Scientist: A phenylalanine in one of the target's loops marks this site, alongside a helix and a few strands. The target is a PepSY domain-containing protein from Mesorhizobium sp. YM1C-6-2, possibly just one domain of it: MTANPAPAQNFCAARAEMVKSLADKFKENPTAVGQIDGSAVIEVFVSEKGSWTILATDTNGQSCVVSAGEGFEFNVAALGEGA

The binder is a nanobody, numbered sequentially like the target, and it starts as: QVQLQESGGGLVMTGGSLRLSCAVSGRTSRLAALAWFRQAPGKEREFVSGMNLLLDRTYSADSVKDRFTISRDKTKNTVYLQMNSLKPEDTAVYYCAALALKTAMSIRRAEDYDYWGQGTQVTVSS

Computed backbone of the complex, before any changes:
Amino acid sequence: MTANPAPAQNFCAARAEMVKSLADKFKENPTAVGQIDGSAVIEVFVSEKGSWTILATDTNGQSCVVSAGEGFEFNVAALGEGA
Amino acid sequence: QVQLQESGGGLVMTGGSLRLSCAVSGRTSRLAALAWFRQAPGKEREFVSGMNLLLDRTYSADSVKDRFTISRDKTKNTVYLQMNSLKPEDTAVYYCAALALKTAMSIRRAEDYDYWGQGTQVTVSS
């Protein structure tokens, strides 16, 4: 429902296509997922060299690049797993 | 740093053809797009044709889409603009530009592009 969707849509595609492109072109694979208000998800893709890309995927399965960068690092967090 | 060097400009007659080249070097692994823009005297720089490197899709301005074709030689890291059926209105300095993968990108907006070549003059005579 944006007034000018065309420029942003240049880096949007079906999720499967985006995932394949990130894996093939940047060696970036899915690493984390978060939910946005119940209407969309974000996913973080990371390479072994630390490059990263964030996709937002809507309820129709269209994924768009939100941001990208280098130098990705995990912070170790306590997990709720039974040990 | 990314460096861009255009070549192939010159004088050509109306109806003729010309092929521009853009050699891309430097830190090229994280580029999202490569594109051609042009600027005629007294006019603002305008989008001509571009390539989405993430999705391997191409785009052209309506005024040129049946006459100009963007292509890429992946082995040479070179982008081309094949210009056919040239018109005097196509006379301009043609710039190659590169867009880094980042927040808020648009292939058609010159303001979003991070790296620019020096340009090559194309002149179409009657």

Colleague: That residue is the target's Phe11, and all three of the binder's CDR loops meet it. Every structure and binding effect here is computed, not measured at the bench.

Scientist: Take each variant against the baseline, the best design so far. Is Leu101Val with Thr103Gly, in CDR3, expected to keep, gain or lose binding?

Colleague: Likely to gain, so both enter the baseline. Valine keeps leucine's contacts with the target's Phe26 and Ala68, while glycine gives up threonine's hydrogen bond to the target's Ser67. Binder Arg30 now reaches Phe26 too. The loop may settle more easily with smaller side chains, but neither substitution can be credited alone.

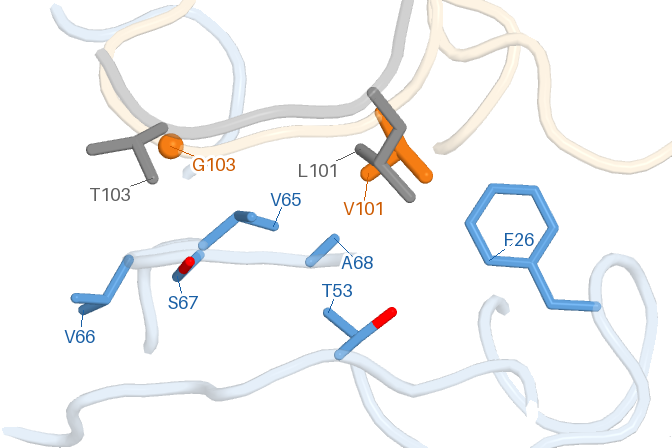
Leu101Val and Thr103Gly near the target's Phe26, Ser67 and Ala68, with old side chains gray, new ones orange and target residues blue. The close-ups each come from a single predicted structure, whose polar contacts are dashed; some don't hold up in repeat predictions, and the text doesn't count them.

Scientist: Would Leu54Ser in CDR2 with Ser106Arg in CDR3 bind less well?

Colleague: Yes, far less well by prediction, with no reliable placement on the target. Leu54 rests against the target's Phe11 and Phe26, whereas Ser106 only brushes its Asn10. Small, polar serine probably covers those rings poorly, though the arginine may contribute.

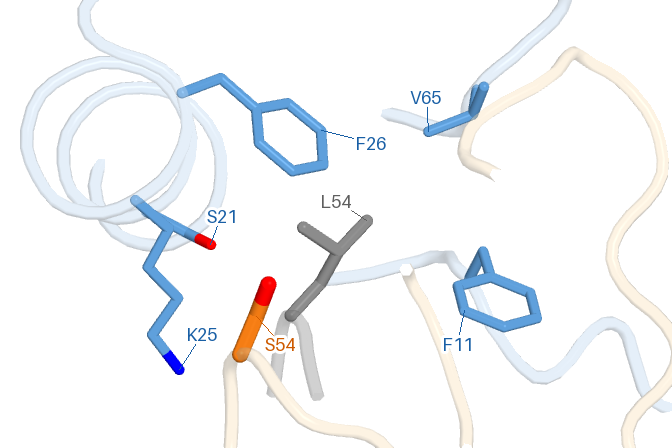
Leu54Ser, laid onto the earlier design's pose, near the target's Phe11, Ser21, Lys25 and Phe26.

Scientist: Ala32Tyr in CDR1 with Ile107Gln in CDR3 would impair recognition. True?

Colleague: True, as modelled. Alanine touches the target's Phe11; tyrosine adds Phe26, Val65, Ala68 and a hydrogen bond to Thr53. Glutamine, like isoleucine, meets the target's Asn10 and Phe11. But binder Val101 loses Phe26, so the tyrosine may gain its contacts by crowding a neighbor.

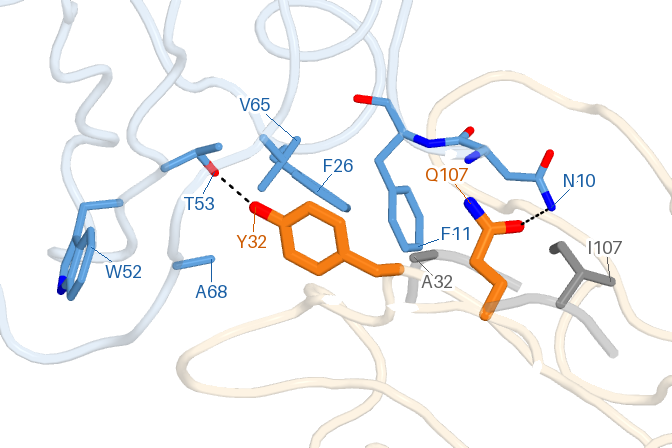
Ala32Tyr and Ile107Gln among the target's Asn10, Phe11, Phe26 and Thr53.

Scientist: Is Asp56Glu in CDR2 with Ser106Thr likely to strengthen binding?

Colleague: No, it is predicted to be neutral, and the baseline stays. Both substitutions are conservative: glutamate preserves the salt bridge to the target's Lys25, and threonine, like serine, only skims the target's loop near Asn10.

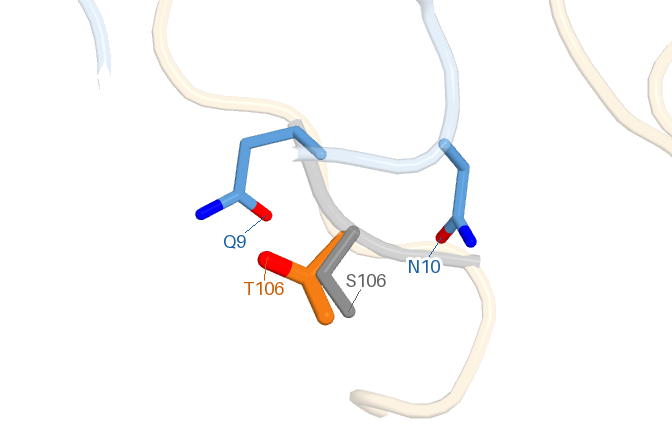
Ser106Thr beside the target's Gln9 and Asn10.

Scientist: Would Ala104Pro with Met105Gln, in CDR3, hurt how the binder sticks?

Colleague: No, it is predicted to help, and both carry forward. Proline leans on the target's Gln9, where alanine has no lasting contact. Glutamine loses methionine's contact with the target's Val65 but keeps Phe11, and its backbone hydrogen-bonds to that of Asn10. Binder Val101 takes up Val65 instead of Ala68. Proline's rigidity may favor this arrangement.

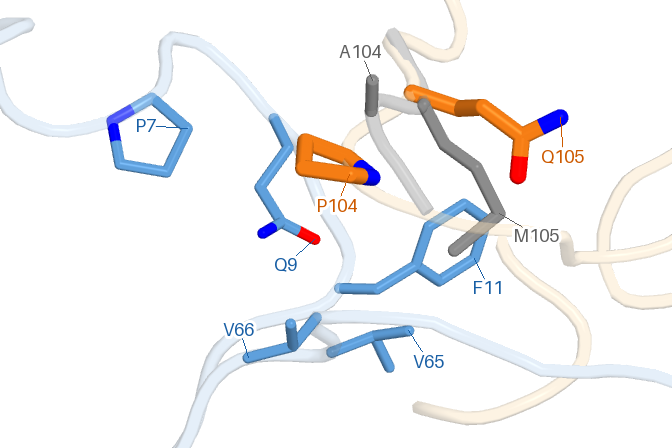
Ala104Pro and Met105Gln near the target's Gln9, Phe11 and Val65.

Scientist: Should Leu55Phe in CDR2 with Pro104Gly keep, gain or lose binding?

Colleague: It is predicted to lose. Phenylalanine retains leucine's contacts with the target's Ala13, Glu17 and Met18 and adds Ser21, but glycine nearly lets go of Gln9. Binder Leu53 and Lys102 also lose backbone hydrogen bonds to the target. A bulkier ring or a floppier loop could be responsible.

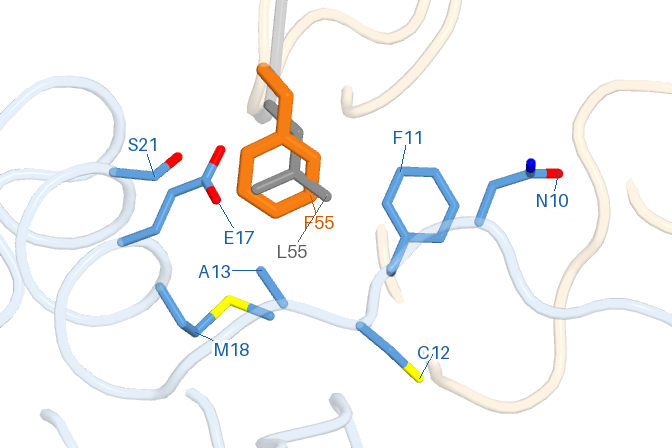
Leu55Phe beside the target's Ala13, Glu17, Met18 and Ser21.

Scientist: Would Arg30Tyr in CDR1 with Leu53Gln in CDR2 bind less well?

Colleague: Yes, the predicted loss is large. Arg30 lies against the target's Phe26 and Ser51 and forms salt bridges with Glu28 and Glu70; tyrosine hardly reaches that patch. Position 53 loses its backbone hydrogen bond to the target's Lys25, so both loops appear to loosen.

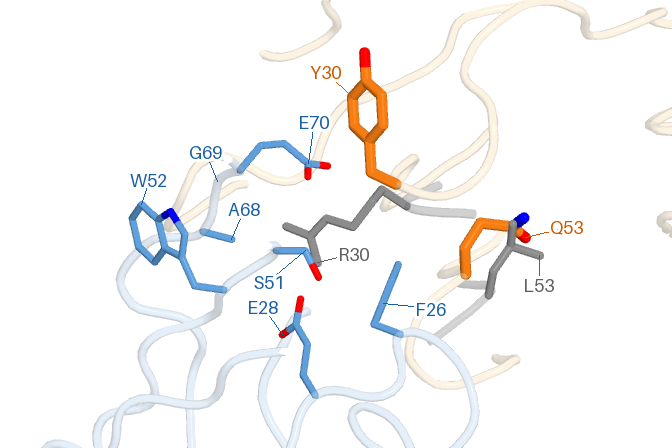
Arg30Tyr and Leu53Gln with the target's Phe26, Glu28, Ser51 and Glu70.

Scientist: Arg30Val with Gln105His in CDR3 would impair recognition. True?

Colleague: True, and severely, in the prediction. Valine only grazes the target's Phe26 and Glu70, perhaps because it is too short. Histidine gives up the backbone bond to the target's Asn10 and the close contact with Phe11.

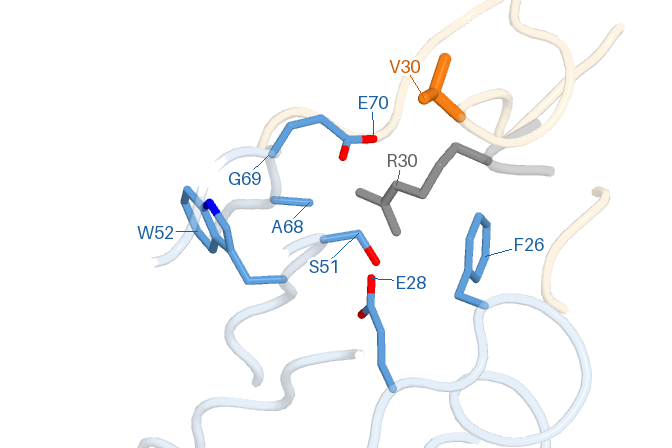
Arg30Val near the target's Phe26, Glu28, Ser51 and Glu70.

Scientist: Is Ser29Arg in CDR1 with Gly103Leu likely to strengthen binding?

Colleague: No, it is expected to weaken it greatly. Both original residues sit lightly on the target. Arginine brings its positive charge close to the target's Lys49, which suggests repulsion. Leucine finds no firm contact, and neighboring Pro104 leaves the target's Gln9.

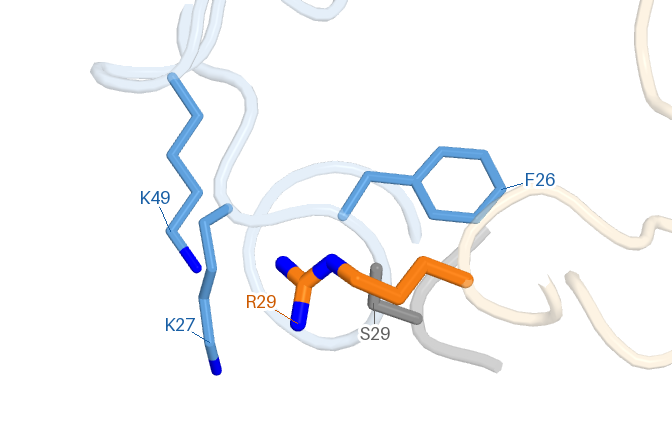
Ser29Arg with the target's Phe26, Lys27 and Lys49.

Scientist: Would Ser29Thr with Leu99Trp in CDR3 hurt binding?

Colleague: Yes, it is predicted to hurt. Threonine loses serine's faint touch, and tryptophan meets only the target's Phe11, as leucine does. Binder Pro104 slips off the target's Gln9, but other contacts form, so the cause is unclear.

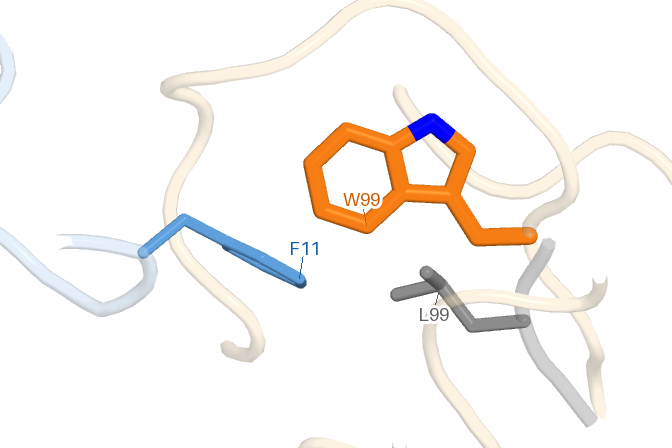
Leu99Trp beside the target's Phe11.

Scientist: What is expected of Leu54His with Arg57Trp, in CDR2: keep, gain or lose?

Colleague: A large predicted loss, with no dependable bound structure. Leu54 fits among the target's Phe11, Ser21, Lys25 and Phe26, and Arg57 pairs with its Glu17. Histidine is more polar than leucine and tryptophan cannot form a salt bridge, so either could matter.

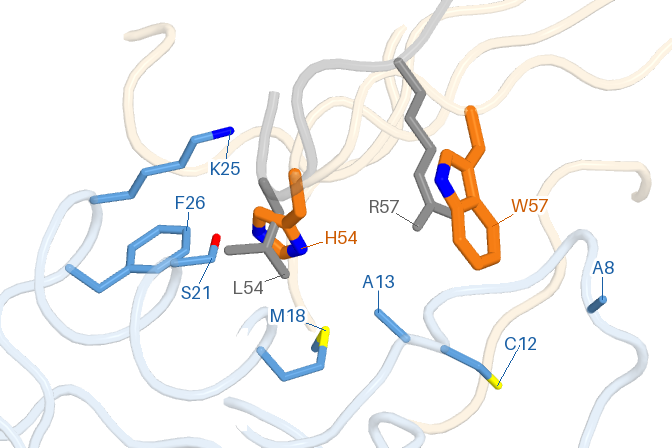
Leu54His and Arg57Trp near the target's Ala13, Met18, Ser21, Lys25 and Phe26.

Scientist: Would Leu55Glu with Pro104His bind less well?

Colleague: Yes, much less well in the model, and its position becomes uncertain. Glutamate would put a negative charge where leucine touches the target's Glu17 and Met18, a plausible mismatch. The proline resting on the target's Gln9 is gone too.

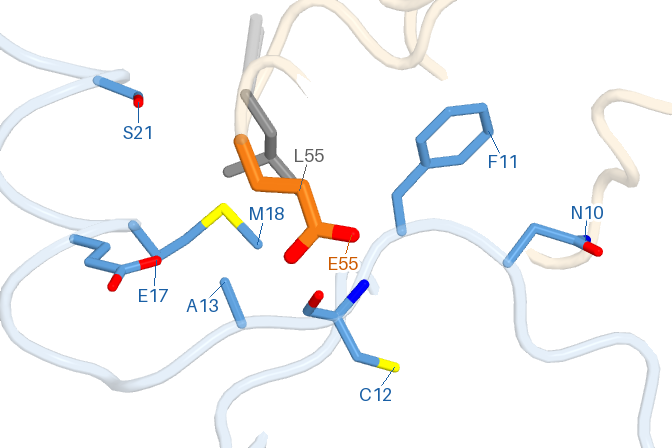
Leu55Glu beside the target's Ala13, Glu17 and Met18.

Scientist: Ala33Asn in CDR1 with Leu55Tyr would impair recognition. True?

Colleague: True, the computed drop is large, and no convincing complex emerges. Ala33 lies at the fringe of the target's Phe11. Asparagine may crowd that spot, or tyrosine may be too big for leucine's place against the target's helix.

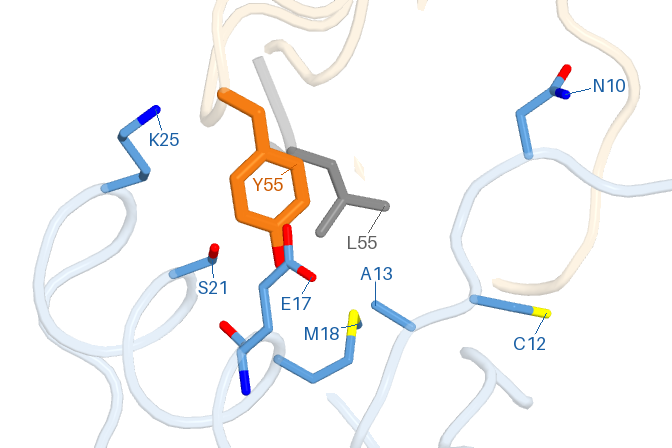
Leu55Tyr, laid onto the earlier design's pose, near the target's Ala13, Glu17, Met18 and Ser21.

Scientist: Is Leu55Tyr likely to strengthen binding when paired with Ala32Glu?

Colleague: No, predicted binding falls sharply, again without a trustworthy fit. The shared tyrosine is a suspect, but replacing the alanine against the target's Phe11 with a charged residue could be damaging by itself.

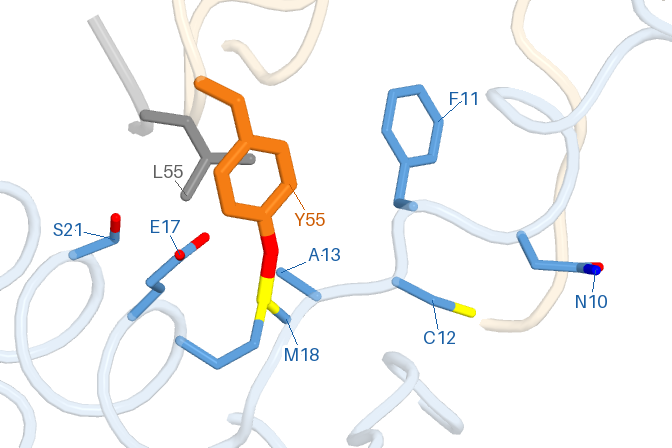
Leu55Tyr with the target's Phe11, Ala13, Glu17 and Met18.

Scientist: Would Ala100Val with Val101Leu, in CDR3, hurt binding?

Colleague: No, it should help, by prediction, and this becomes the baseline. The restored leucine keeps valine's contacts with the target's Phe11, Phe26 and Val65 and extends to Ala68, although binder Leu54 loses Phe26. Leucine may fill this hydrophobic patch more fully. Position 100 has no lasting target contact either way, so any effect there is presumably indirect.

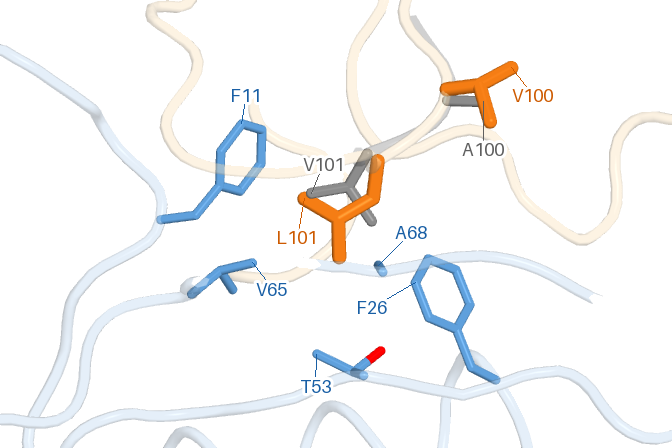
Ala100Val and Val101Leu near the target's Phe11, Phe26, Val65 and Ala68.

Scientist: Is Arg30Leu with Ser106Val expected to keep, gain or lose binding?

Colleague: Likely to keep it, leaving the baseline unchanged. Leucine forfeits the salt bridges but lies against the target's Phe26, Ser51 and Glu70. Valine loses the hydrogen bond that Ser106 now makes to the target's Asn10. Close contact at position 30, which the tyrosine and valine variants lack, may therefore matter more than charge.

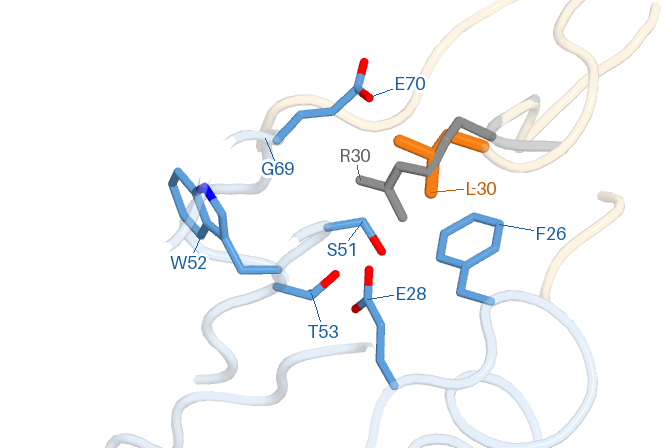
Arg30Leu near the target's Phe26, Glu28, Ser51 and Glu70.

Scientist: Would Leu54Arg with Pro104Ile bind less well?

Colleague: Yes, far less well as computed, and it cannot be placed with confidence. Arginine would bring a positive charge to leucine's niche by the target's Phe11, Leu22 and Lys25, probably a poor match. Isoleucine also removes proline's constraint on CDR3.

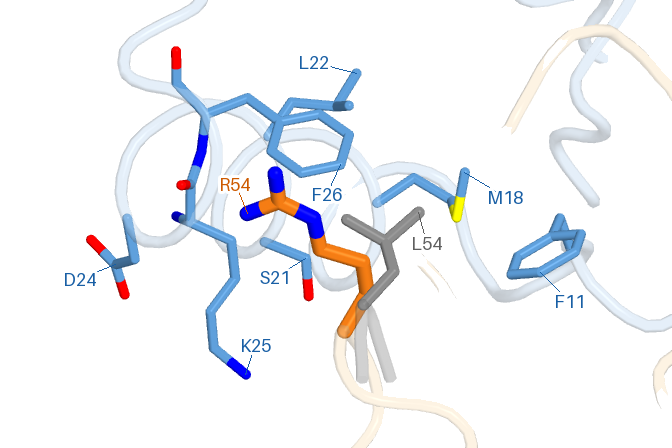
Leu54Arg, laid onto the earlier design's pose, near the target's Phe11, Ser21, Leu22 and Lys25.

Scientist: Ala32Gly with Asn52Leu in CDR2 would impair recognition. True?

Colleague: True, according to the prediction. Glycine lacks the methyl group that meets the target's Phe11. Leucine touches Asn10 and Phe11 but cannot make asparagine's hydrogen bond to the Asn10 backbone. Binder Tyr59 and Ile107 also lose contacts with that loop.

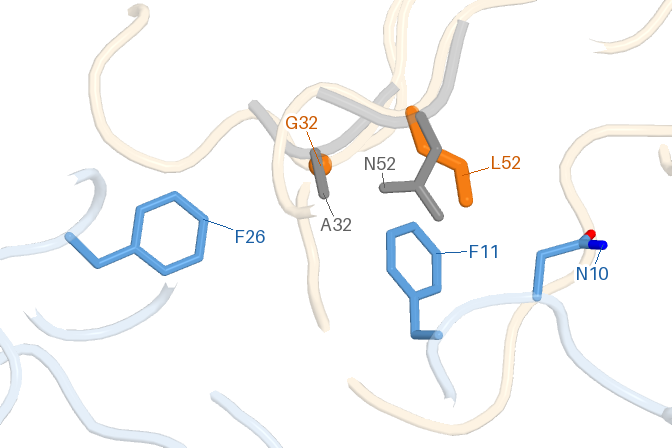
Ala32Gly and Asn52Leu near the target's Asn10, Phe11 and Phe26.

Scientist: Is Asn52Ile with Lys102Leu in CDR3 likely to strengthen binding?

Colleague: No, a large loss is predicted. Position 102 keeps its backbone bond to the target's Ala68. Isoleucine keeps the target's Phe11, but the hydrogen bond to Asn10 disappears, as does binder Tyr59's contact there. The same losses occur with leucine at 52, suggesting that asparagine anchors this loop.

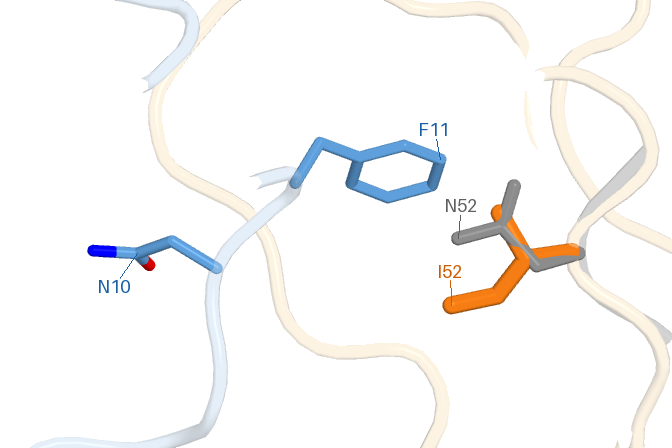
Asn52Ile beside the target's Asn10 and Phe11.

Scientist: Which design comes out best overall?

Colleague: The one carrying Ala100Val, Thr103Gly, Ala104Pro and Met105Gln, with position 101 back at leucine. It is predicted to bind far better than the start, with a confidently modelled interface: QVQLQESGGGLVMTGGSLRLSCAVSGRTSRLAALAWFRQAPGKEREFVSGMNLLLDRTYSADSVKDRFTISRDKTKNTVYLQMNSLKPEDTAVYYCAALVLKGPQSIRRAEDYDYWGQGTQVTVSS

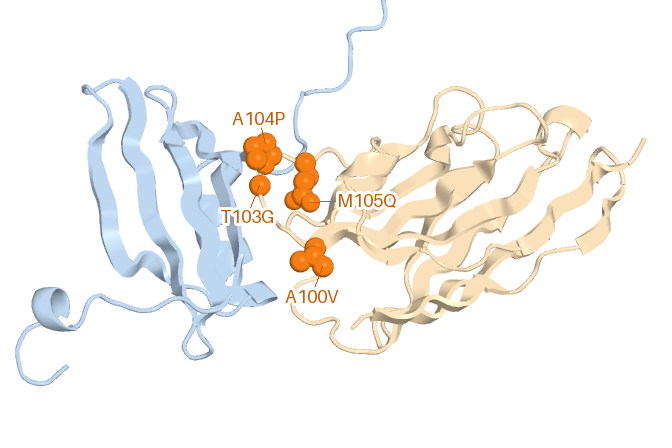
The whole final complex, with the target pale blue, the binder pale orange and side chains that differ from the start as orange spheres.

Scientist: So what does this target want from a binder?

Colleague: The predictions favor modest hydrophobic side chains around the target's Phe11: binder Ala32, Leu54, Leu99, Leu101 and Ile107, with Leu101 also covering Phe26 and Leu55 lying against the target's helix. They favor hydrogen bonds to the target's Asn10 from Asn52's side chain and Gln105's backbone, with Gly103 and Pro104 shaping CDR3.

At the edges, the favored designs keep an acid at binder position 56 for the target's Lys25 and Arg57 for its Glu17. Position 30 seems to need a side chain that reaches the target's Phe26 and Ser51, either arginine or leucine, while 106 tolerates serine, threonine or valine.

The predictions disfavor polar or charged residues at 54, rings or an acid at 55, replacing Ala32 or Pro104, hydrophobic residues at 52 and a positive charge at 29. The substitutions all come in pairs, so these preferences for single positions remain inferences.